# Nanobody changes at the ComFB interface

The target is competence protein ComFB from Clostridiaceae.

Target sequence: MTLYNFMETEAKYHLKEVLNKYPTACKCEECKNDILAIALNNLPPKYISRSIGEVSSKLKSQLEGQFPADILRELTKATEIVIRNPRHK

Starting nanobody, numbered sequentially rather than by an antibody scheme: QVQLVESGGGLVQAGGSLRLSCAASGFTSSITSWWWYRQAPGKEREWVAAIDSGSGASWYADSVKGRFTISRDNAKNTVYLQMNSLKPEDTAVYYCNVLVSRGYYDFQDYWGQGTQVTVSA

Computed backbone of the complex, before any changes:
């Protein structure tokens, strides 16, 4: 099955870079999943039924300029929320 | 009461440089991050760069990476965009945007009025 949410793929791809710039953030899988859940629930999904290499150049071009910013914005907000509500005491 | 004032735009030849500034005033809540966007005539607004107020971490759109540098001066409540190696395709109105945290889950953004940058061939 080749159905996936492009926004989820992109958020996961960018999460490591975002977290590396927050030295006090916990980087465990549970905290990463908390951050992703918050961010993705605030991003409109983009389901794709084929590999990203098969997506038209036009769709890809339209999404790249907005996806990085929207995804970055929601990842930074989610990271701040999780930092303020750590699951590790 | 809340104001964002961009400055530093203008006309420059390709290969030249400009430095944009955006000064914030009237904010009673914490500015968490500063964002630059641009909009060329007939096109949708696109993101350019962002900087986190606290950590100073910065991010850039692929189209400007290596040419533009975002920085901030928290003491002056000001963000800067140093634009080097300018190209005609960088011609746009540049907008400052700030993200403000007003509570645990309460984020609000504010926009400046924009400053025109024109890069001639």
């Amino acid at each position: 099955m080749t159905l996936y949410n492009f926004m989820e793929t992109e958020a996961k791809y960018h999460l490591k870079e975002v977290l590396n710039k927050y030295p006090t953030a916990c980087k465990c899988e549970e905290c990463k999943n908390d951050i992703l859940a918050i961010a993705l629930n605030n991003l409109p999904p983009k389901y794709i039924s084929r590999s990203i290499g098969e997506v038209s150049s036009k769709l890809k071009s339209q999404l790249e300029g907005q996806f990085p910013a929207d995804i970055l914005r929601e990842l930074t907000k989610a990271t701040e929320i999780v930092i303020r509500n750590p699951r590790h005491k | 009461q809340v104001q964002l004032v961009e400055s530093g735009g203008g006309l420059v030849q390709a290969g030249g440089s400009l430095r944009l500034s955006c000064a914030a005033s009237g904010f009673t809540s914490s500015i968490t991050s500063w964002w630059w966007y641009r909009q060329a005539p007939g096109k949708e607004r696109e993101w350019v760069a962002a900087i986190d107020s606290g950590s100073g971490a910065s991010w850039y759109a692929d189209s400007v990476k290596g040419r533009f540098t975002i920085s901030r001066d928290n003491a002056k409540n000001t963000v800067y965009l140093q634009m080097n190696s300018l190209k005609p395709e960088d011609t746009a109105v540049y907008y400052c945007n700030v993200l403000v945290s007003r509570g645990y889950y309460d984020f609000q953004d504010y926009w400046g009025q924009g400053t025109q940058v024109t890069v001639s061939a």

All structures and binding effects described here are computed predictions, not measurements.

## CDR2 and the target's K21 and Y22

The first variant, D52L/Y105D, is expected to be a much stronger binder than the start and becomes the incumbent. In CDR2, D52 hydrogen-bonds to the target's Y22 but sits near the like-charged target E80. Leucine packs against Y22 instead, plausibly relieving repulsion and the cost of burying a charge. CDR3 position 105 rests on target I81 before and after, and the binder's W59 gains a hydrogen bond to target E17. This variant cannot separate the two changes.

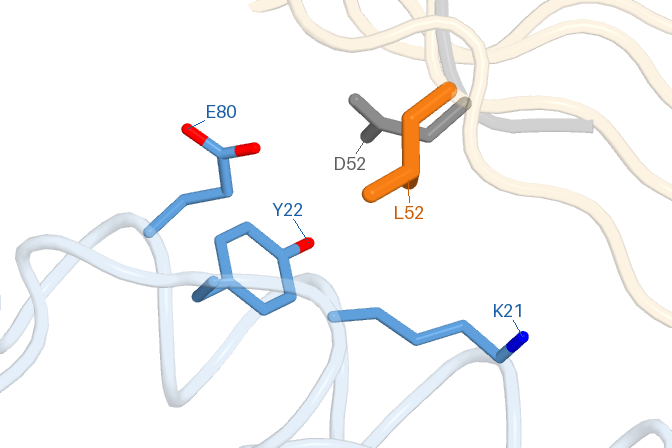
D52L beside target K21, Y22 and E80, with the old side chain gray, the new one orange and target residues blue. Only one of the repeated predictions is pictured each time, with dashes for its possible hydrogen bonds; the text goes by what most predictions agree on, which may be fewer bonds.

For L52G/S58T/D109N, the predicted effect is negative. Glycine gives up the packing on target Y22, and N109 in CDR3 cannot keep aspartate's salt bridge to target R73. T58 preserves the backbone hydrogen bond to target K21, but the pose shifts and the binder's W59 loses its bond to target E17.

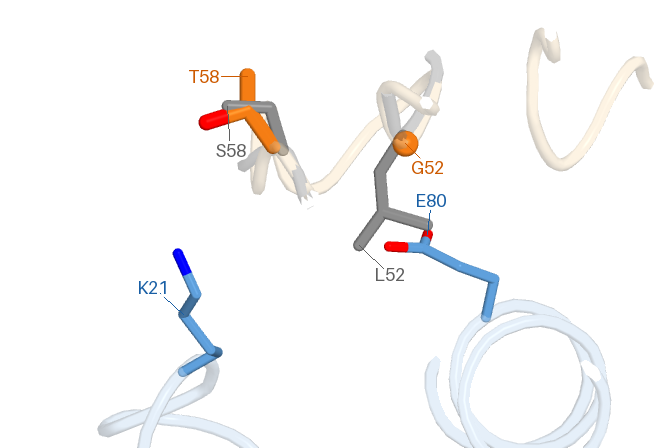
L52G and S58T near target K21 and E80, with the old binder laid onto the new pose.

L52G alone is predicted to be severely damaging. No reliable pose emerges, which suggests that leucine's contact with target Y22 helps seat CDR2. The contacts do not explain why glycine does less harm alongside S58T/D109N.

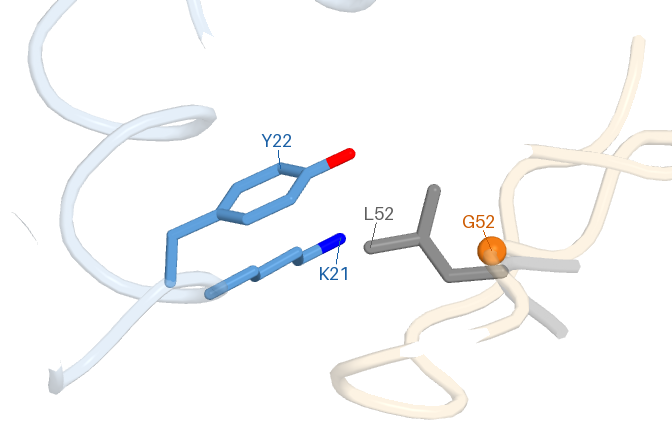
L52G next to target K21 and Y22.

## Contacts across the CDR loops

S33N/D105Y is expected to reduce affinity. In CDR1, S33 has no steady partner, and asparagine only grazes target Y22 and T76. Tyrosine at 105 lies against target I81 as aspartate does, while the neighbouring Y104 picks up target R84. Nothing here clearly accounts for the decline.

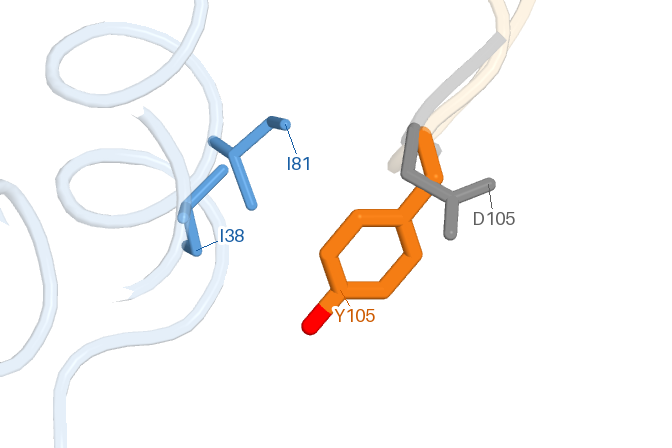
D105Y with target I38 and I81.

W59L/S101Q/D105M is a far poorer predicted binder than the incumbent. W59 in CDR2 hydrogen-bonds to target E17 and spreads across V18, K21, L72 and T76, whereas leucine reaches only E17 and K21 and has no side-chain donor. In CDR3, Q101 retains serine's hydrogen bond to target R84, and M105 stays on target I81. Losing the broad indole ring is therefore the likeliest cause, though it is not isolated.

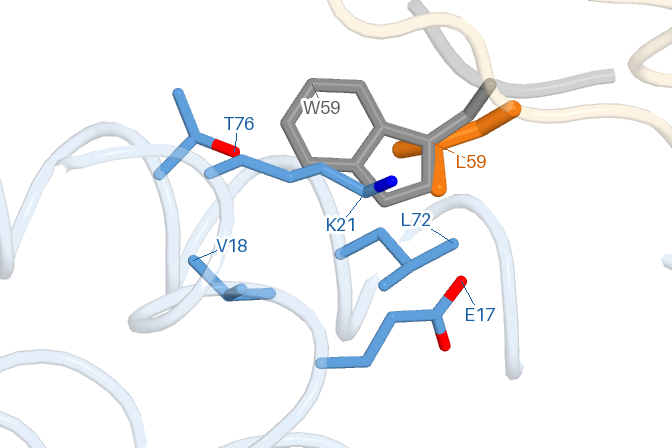
W59L among target E17, V18, K21, L72 and T76.

The predicted effect of L52Y/S58T/D109Y is strongly negative. With no trustworthy pose, the new contacts are unknown. The variant replaces both the leucine on target Y22 and the aspartate paired with target R73 with bulky rings, and either change could contribute.

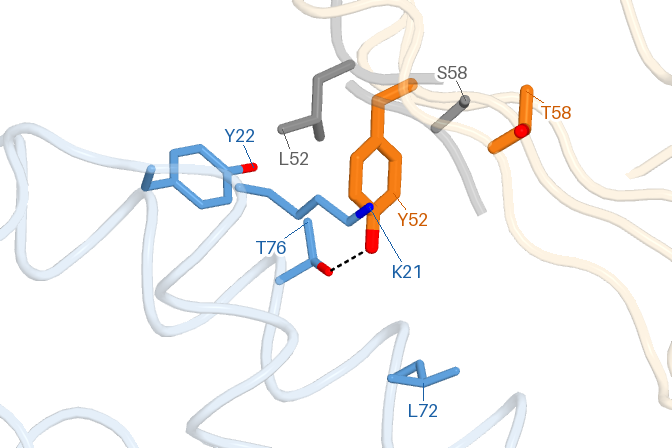
L52Y and S58T with target K21, Y22, L72 and T76.

S58N/L99Y/Y104A is expected to be a weaker binder. N58 loses the backbone hydrogen bond to target K21, and A104 keeps little of tyrosine's contact with target N85. Y99 in CDR3 lies on target R73 and K77 like leucine, yet the binder's N97 and D109 lose their polar links to R73. The larger ring may disturb that arrangement.

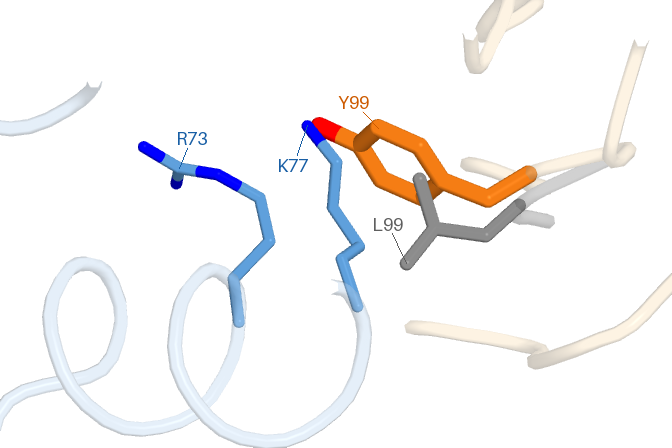
L99Y against target R73 and K77.

T32R/S58A/Y104Q is predicted to be advantageous, and all three changes carry forward. In CDR1, T32 merely brushes target R84, while arginine packs against target E80 and forms a salt bridge with it, despite lying near the positive R84. A58 and Q104 make only faint contact, and the links from binder S101 to target R84 and from binder D109 to target R73 disappear. The new charge pair plausibly outweighs these losses, although the gain belongs to the combination.

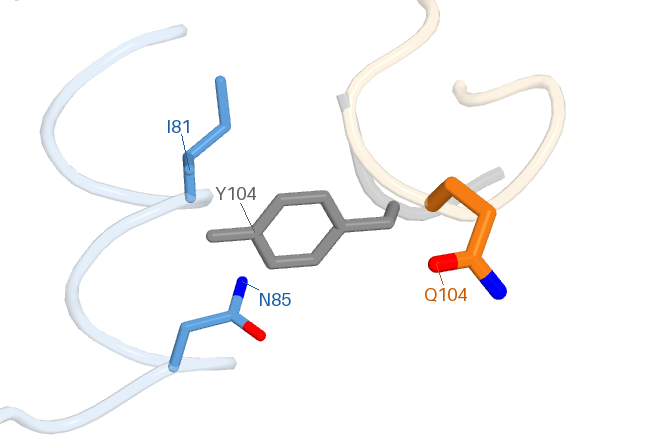
Y104Q near target I81 and N85.

Against this new incumbent, L52F/S101V/D105Y is expected to reduce affinity sharply. The complex cannot be modelled with confidence. S101 has only a glancing contact with target R84 to lose, and tyrosine at 105 is accommodated in earlier poses, so one suspect is a poor fit of the rigid phenylalanine beside target Y22.

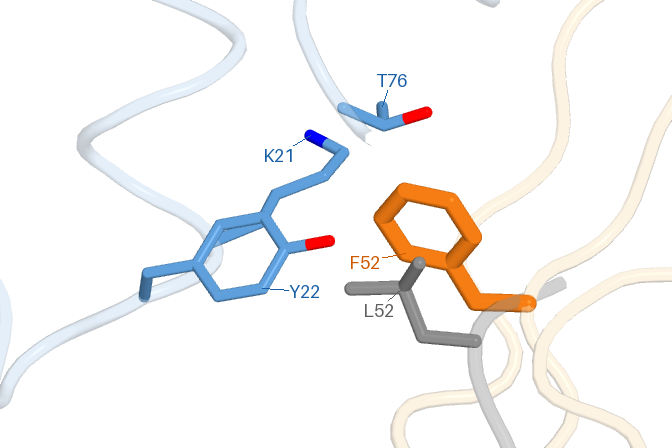
L52F beside target K21, Y22 and T76.

## CDR2 along the target's E17 to K21 helix

S55W/W59D is predicted to be highly damaging, and it yields no dependable pose. Aspartate puts a short, negative side chain where W59 covers hydrophobic target residues and bonds to the acidic E17. Meanwhile, tryptophan adds considerable bulk where S55 just skims target K21. Either could upset the fit.

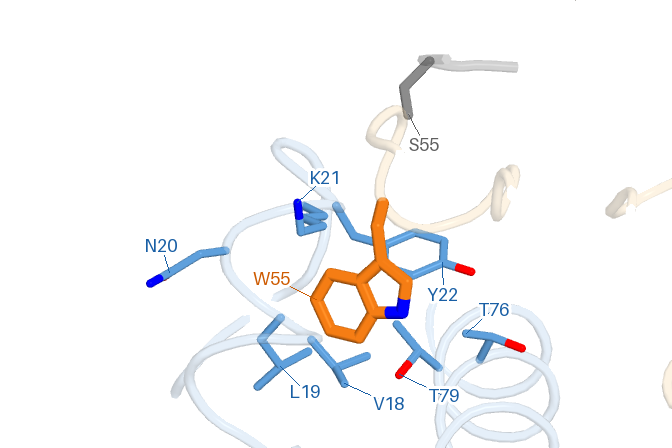
S55W laid onto the earlier design's pose, near target V18 through Y22, T76 and T79.

The single change A57G is expected to enhance affinity and joins the incumbent. Removing the methyl group weakens this position's own contact with target K21. However, the binder's L52 now packs on that lysine, and S55 hydrogen-bonds to its backbone. Glycine's small size or backbone freedom probably lets the rest of CDR2 settle closer.

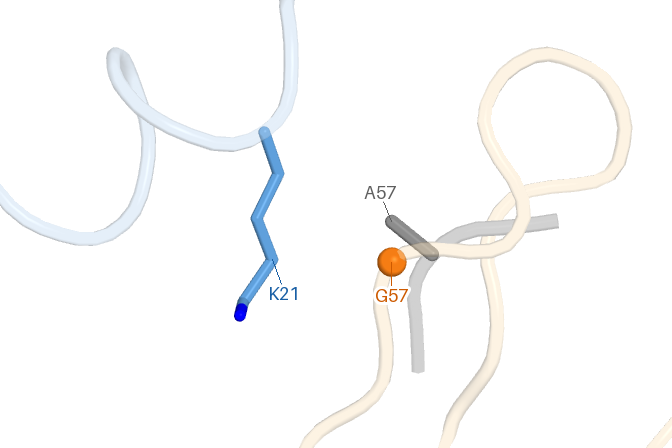
A57G next to target K21.

## The target's L72 to E80 face and neighbouring Y22

N97E/F107D makes a much poorer predicted binder, with no convincing placement on the target. In the incumbent's CDR3, N97 hydrogen-bonds to target R73, and F107 lies over target K77 and I81. Acids might look complementary to the arginine and lysine, but they are costly to strip of water, and aspartate cannot replace a ring's hydrophobic surface.

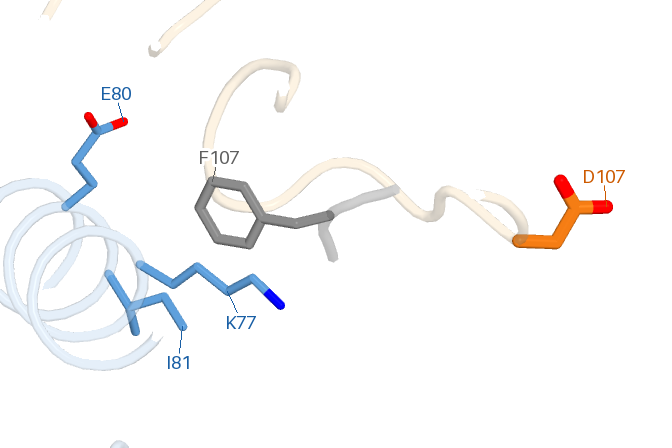
F107D laid onto the earlier design's pose, with target K77, E80 and I81.

With L52N/S55G/W59R, the predicted effect is strongly negative, and the pose is again uncertain. These changes remove the leucine on target K21 and Y22, the serine bonded to K21's backbone, and the tryptophan spanning the target helices. Arginine could in principle pair with target E17, but that seems a poor substitute for so much packing.

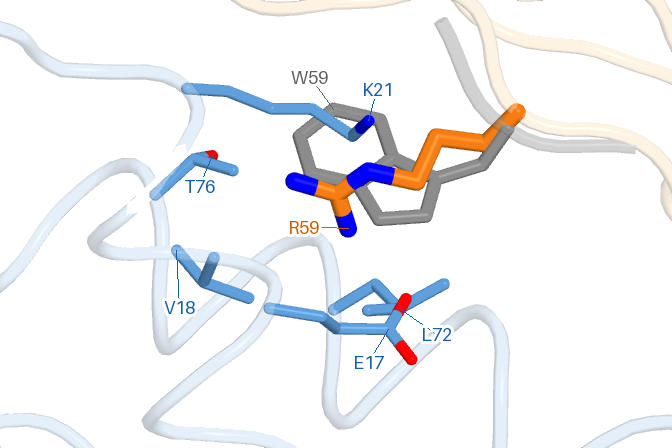
W59R laid onto the earlier design's pose, among target E17, V18, K21, L72 and T76.

W35Y is expected to be a weaker binder. This CDR1 tryptophan rests on target L72 and R73, whereas tyrosine contacts A69 and R73 in a shifted pose. Some new packing appears, but framework W47 leaves target L72, L52 leaves target Y22, and S55 loses its bond to target K21. The larger ring apparently helps align the whole binding face.

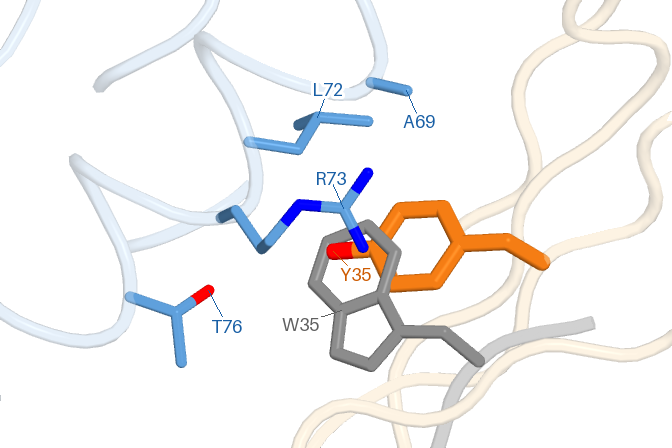
W35Y with target A69, L72, R73 and T76.

R32T/L52Y/A58T is predicted to be damaging. T32 still touches target E80 but forms no salt bridge, and T58 restores a backbone hydrogen bond to target K21. Y52 does find room here, packing on target K21, Y22 and T76 and hydrogen-bonding to T76. However, the binder's W59 loses both its T76 contact and its bond to target E17, so tyrosine may gain at its neighbour's expense.

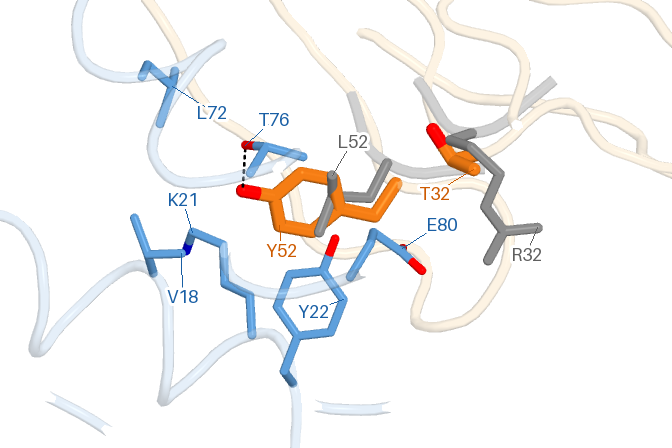
L52Y and R32T with target residues including K21, Y22, T76 and E80.

R32G/N97R is expected to reduce affinity. Glycine abandons the packing and salt bridge with target E80. R97 lies against target R73, replacing a hydrogen bond with an encounter between positive charges. Both changes look electrostatically unfavourable, and their shares cannot be separated.

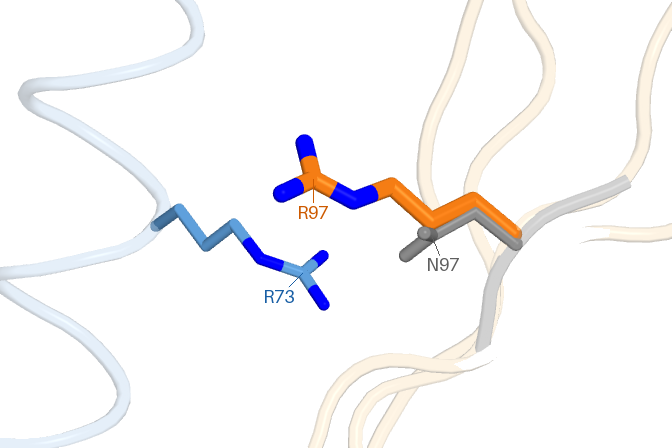
N97R beside target R73.

## CDR3 along the target's K77, I81 and N85

D105E/F107D is a poorer predicted binder. In the incumbent, D105 packs on target I81 and hydrogen-bonds to N85, while F107 covers target K77 and I81. Neither replacement holds a steady contact, and the binder shifts. Both variants containing F107D lose ground, which points to a need for hydrophobic packing here without proving it.

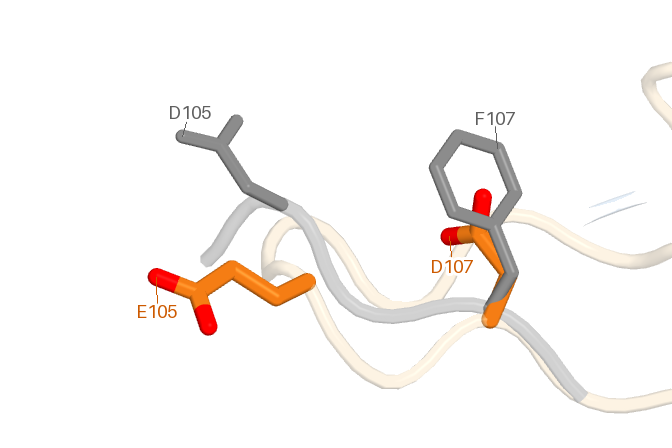
F107D and D105E, with the old binder laid onto the new pose and no target residue close enough to draw.

D105Y by itself is predicted to be tolerated, with essentially no change, so the incumbent keeps aspartate. Tyrosine preserves the contact with target I81 and the hydrogen bond to target N85, on which it also packs. Although the backgrounds differ, this suggests that D52L drives the first variant's gain and that S33N contributes to the decline of S33N/D105Y.

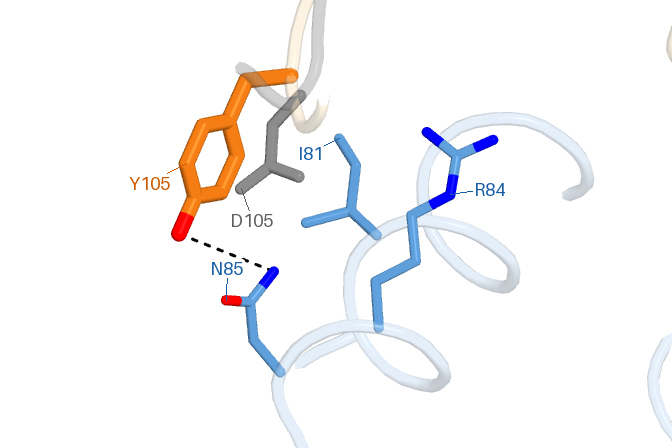
D105Y near target I81, R84 and N85.

For L99I, the predicted effect is about neutral, and leucine stays. Isoleucine keeps the packing on target K77 and also reaches target R73, with no evident benefit. Either aliphatic side chain seems to suit the hydrocarbon stems of these basic residues.

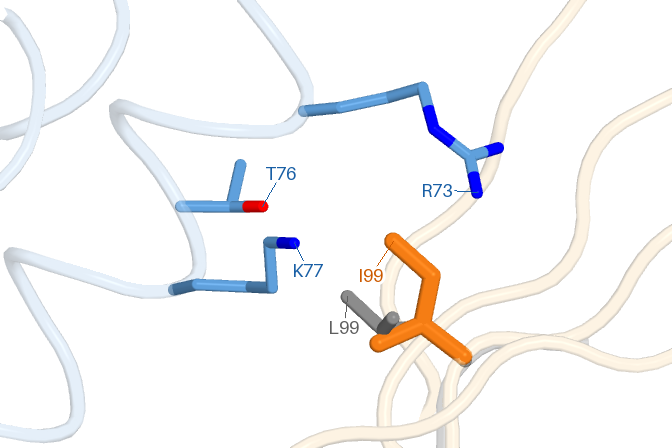
L99I with target R73, T76 and K77.

## The whole interface

The best design overall is T32R/D52L/A57G/S58A/Y104Q/Y105D. It is expected to be a much stronger binder than the start, and its interface is modelled with confidence.

Final sequence: QVQLVESGGGLVQAGGSLRLSCAASGFTSSIRSWWWYRQAPGKEREWVAAILSGSGGAWYADSVKGRFTISRDNAKNTVYLQMNSLKPEDTAVYYCNVLVSRGQDDFQDYWGQGTQVTVSA

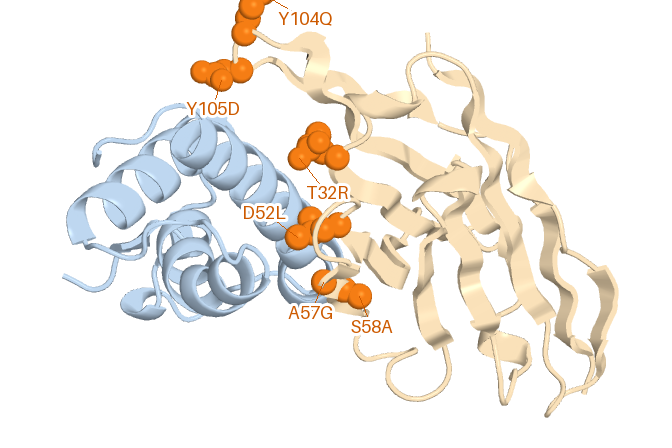
The final complex, with the target pale blue, the binder pale orange and side chains that differ from the start as orange spheres.

The predictions favor a binder with a hydrophobic centre. W59 spans target V18, K21, L72 and T76 while bonding to E17, and W35 and W47 together cover target A69, L72 and R73. Position 52 does best with leucine against target K21 and Y22, helped by glycine at 57, which appears to let S55 reach the target backbone. In CDR3, an aliphatic residue at 99 and phenylalanine at 107 together cover target K77 and I81.

Around that centre, the favored designs pair binder R32 with target E80 and offer the neutral N97 to target R73, while position 105 accepts either aspartate or tyrosine. The clearest changes to avoid are glycine at 52 and tyrosine at 35. Combined changes also argue against aromatic or polar residues at 52, replacing W59, a charge at 97 and aspartate at 107.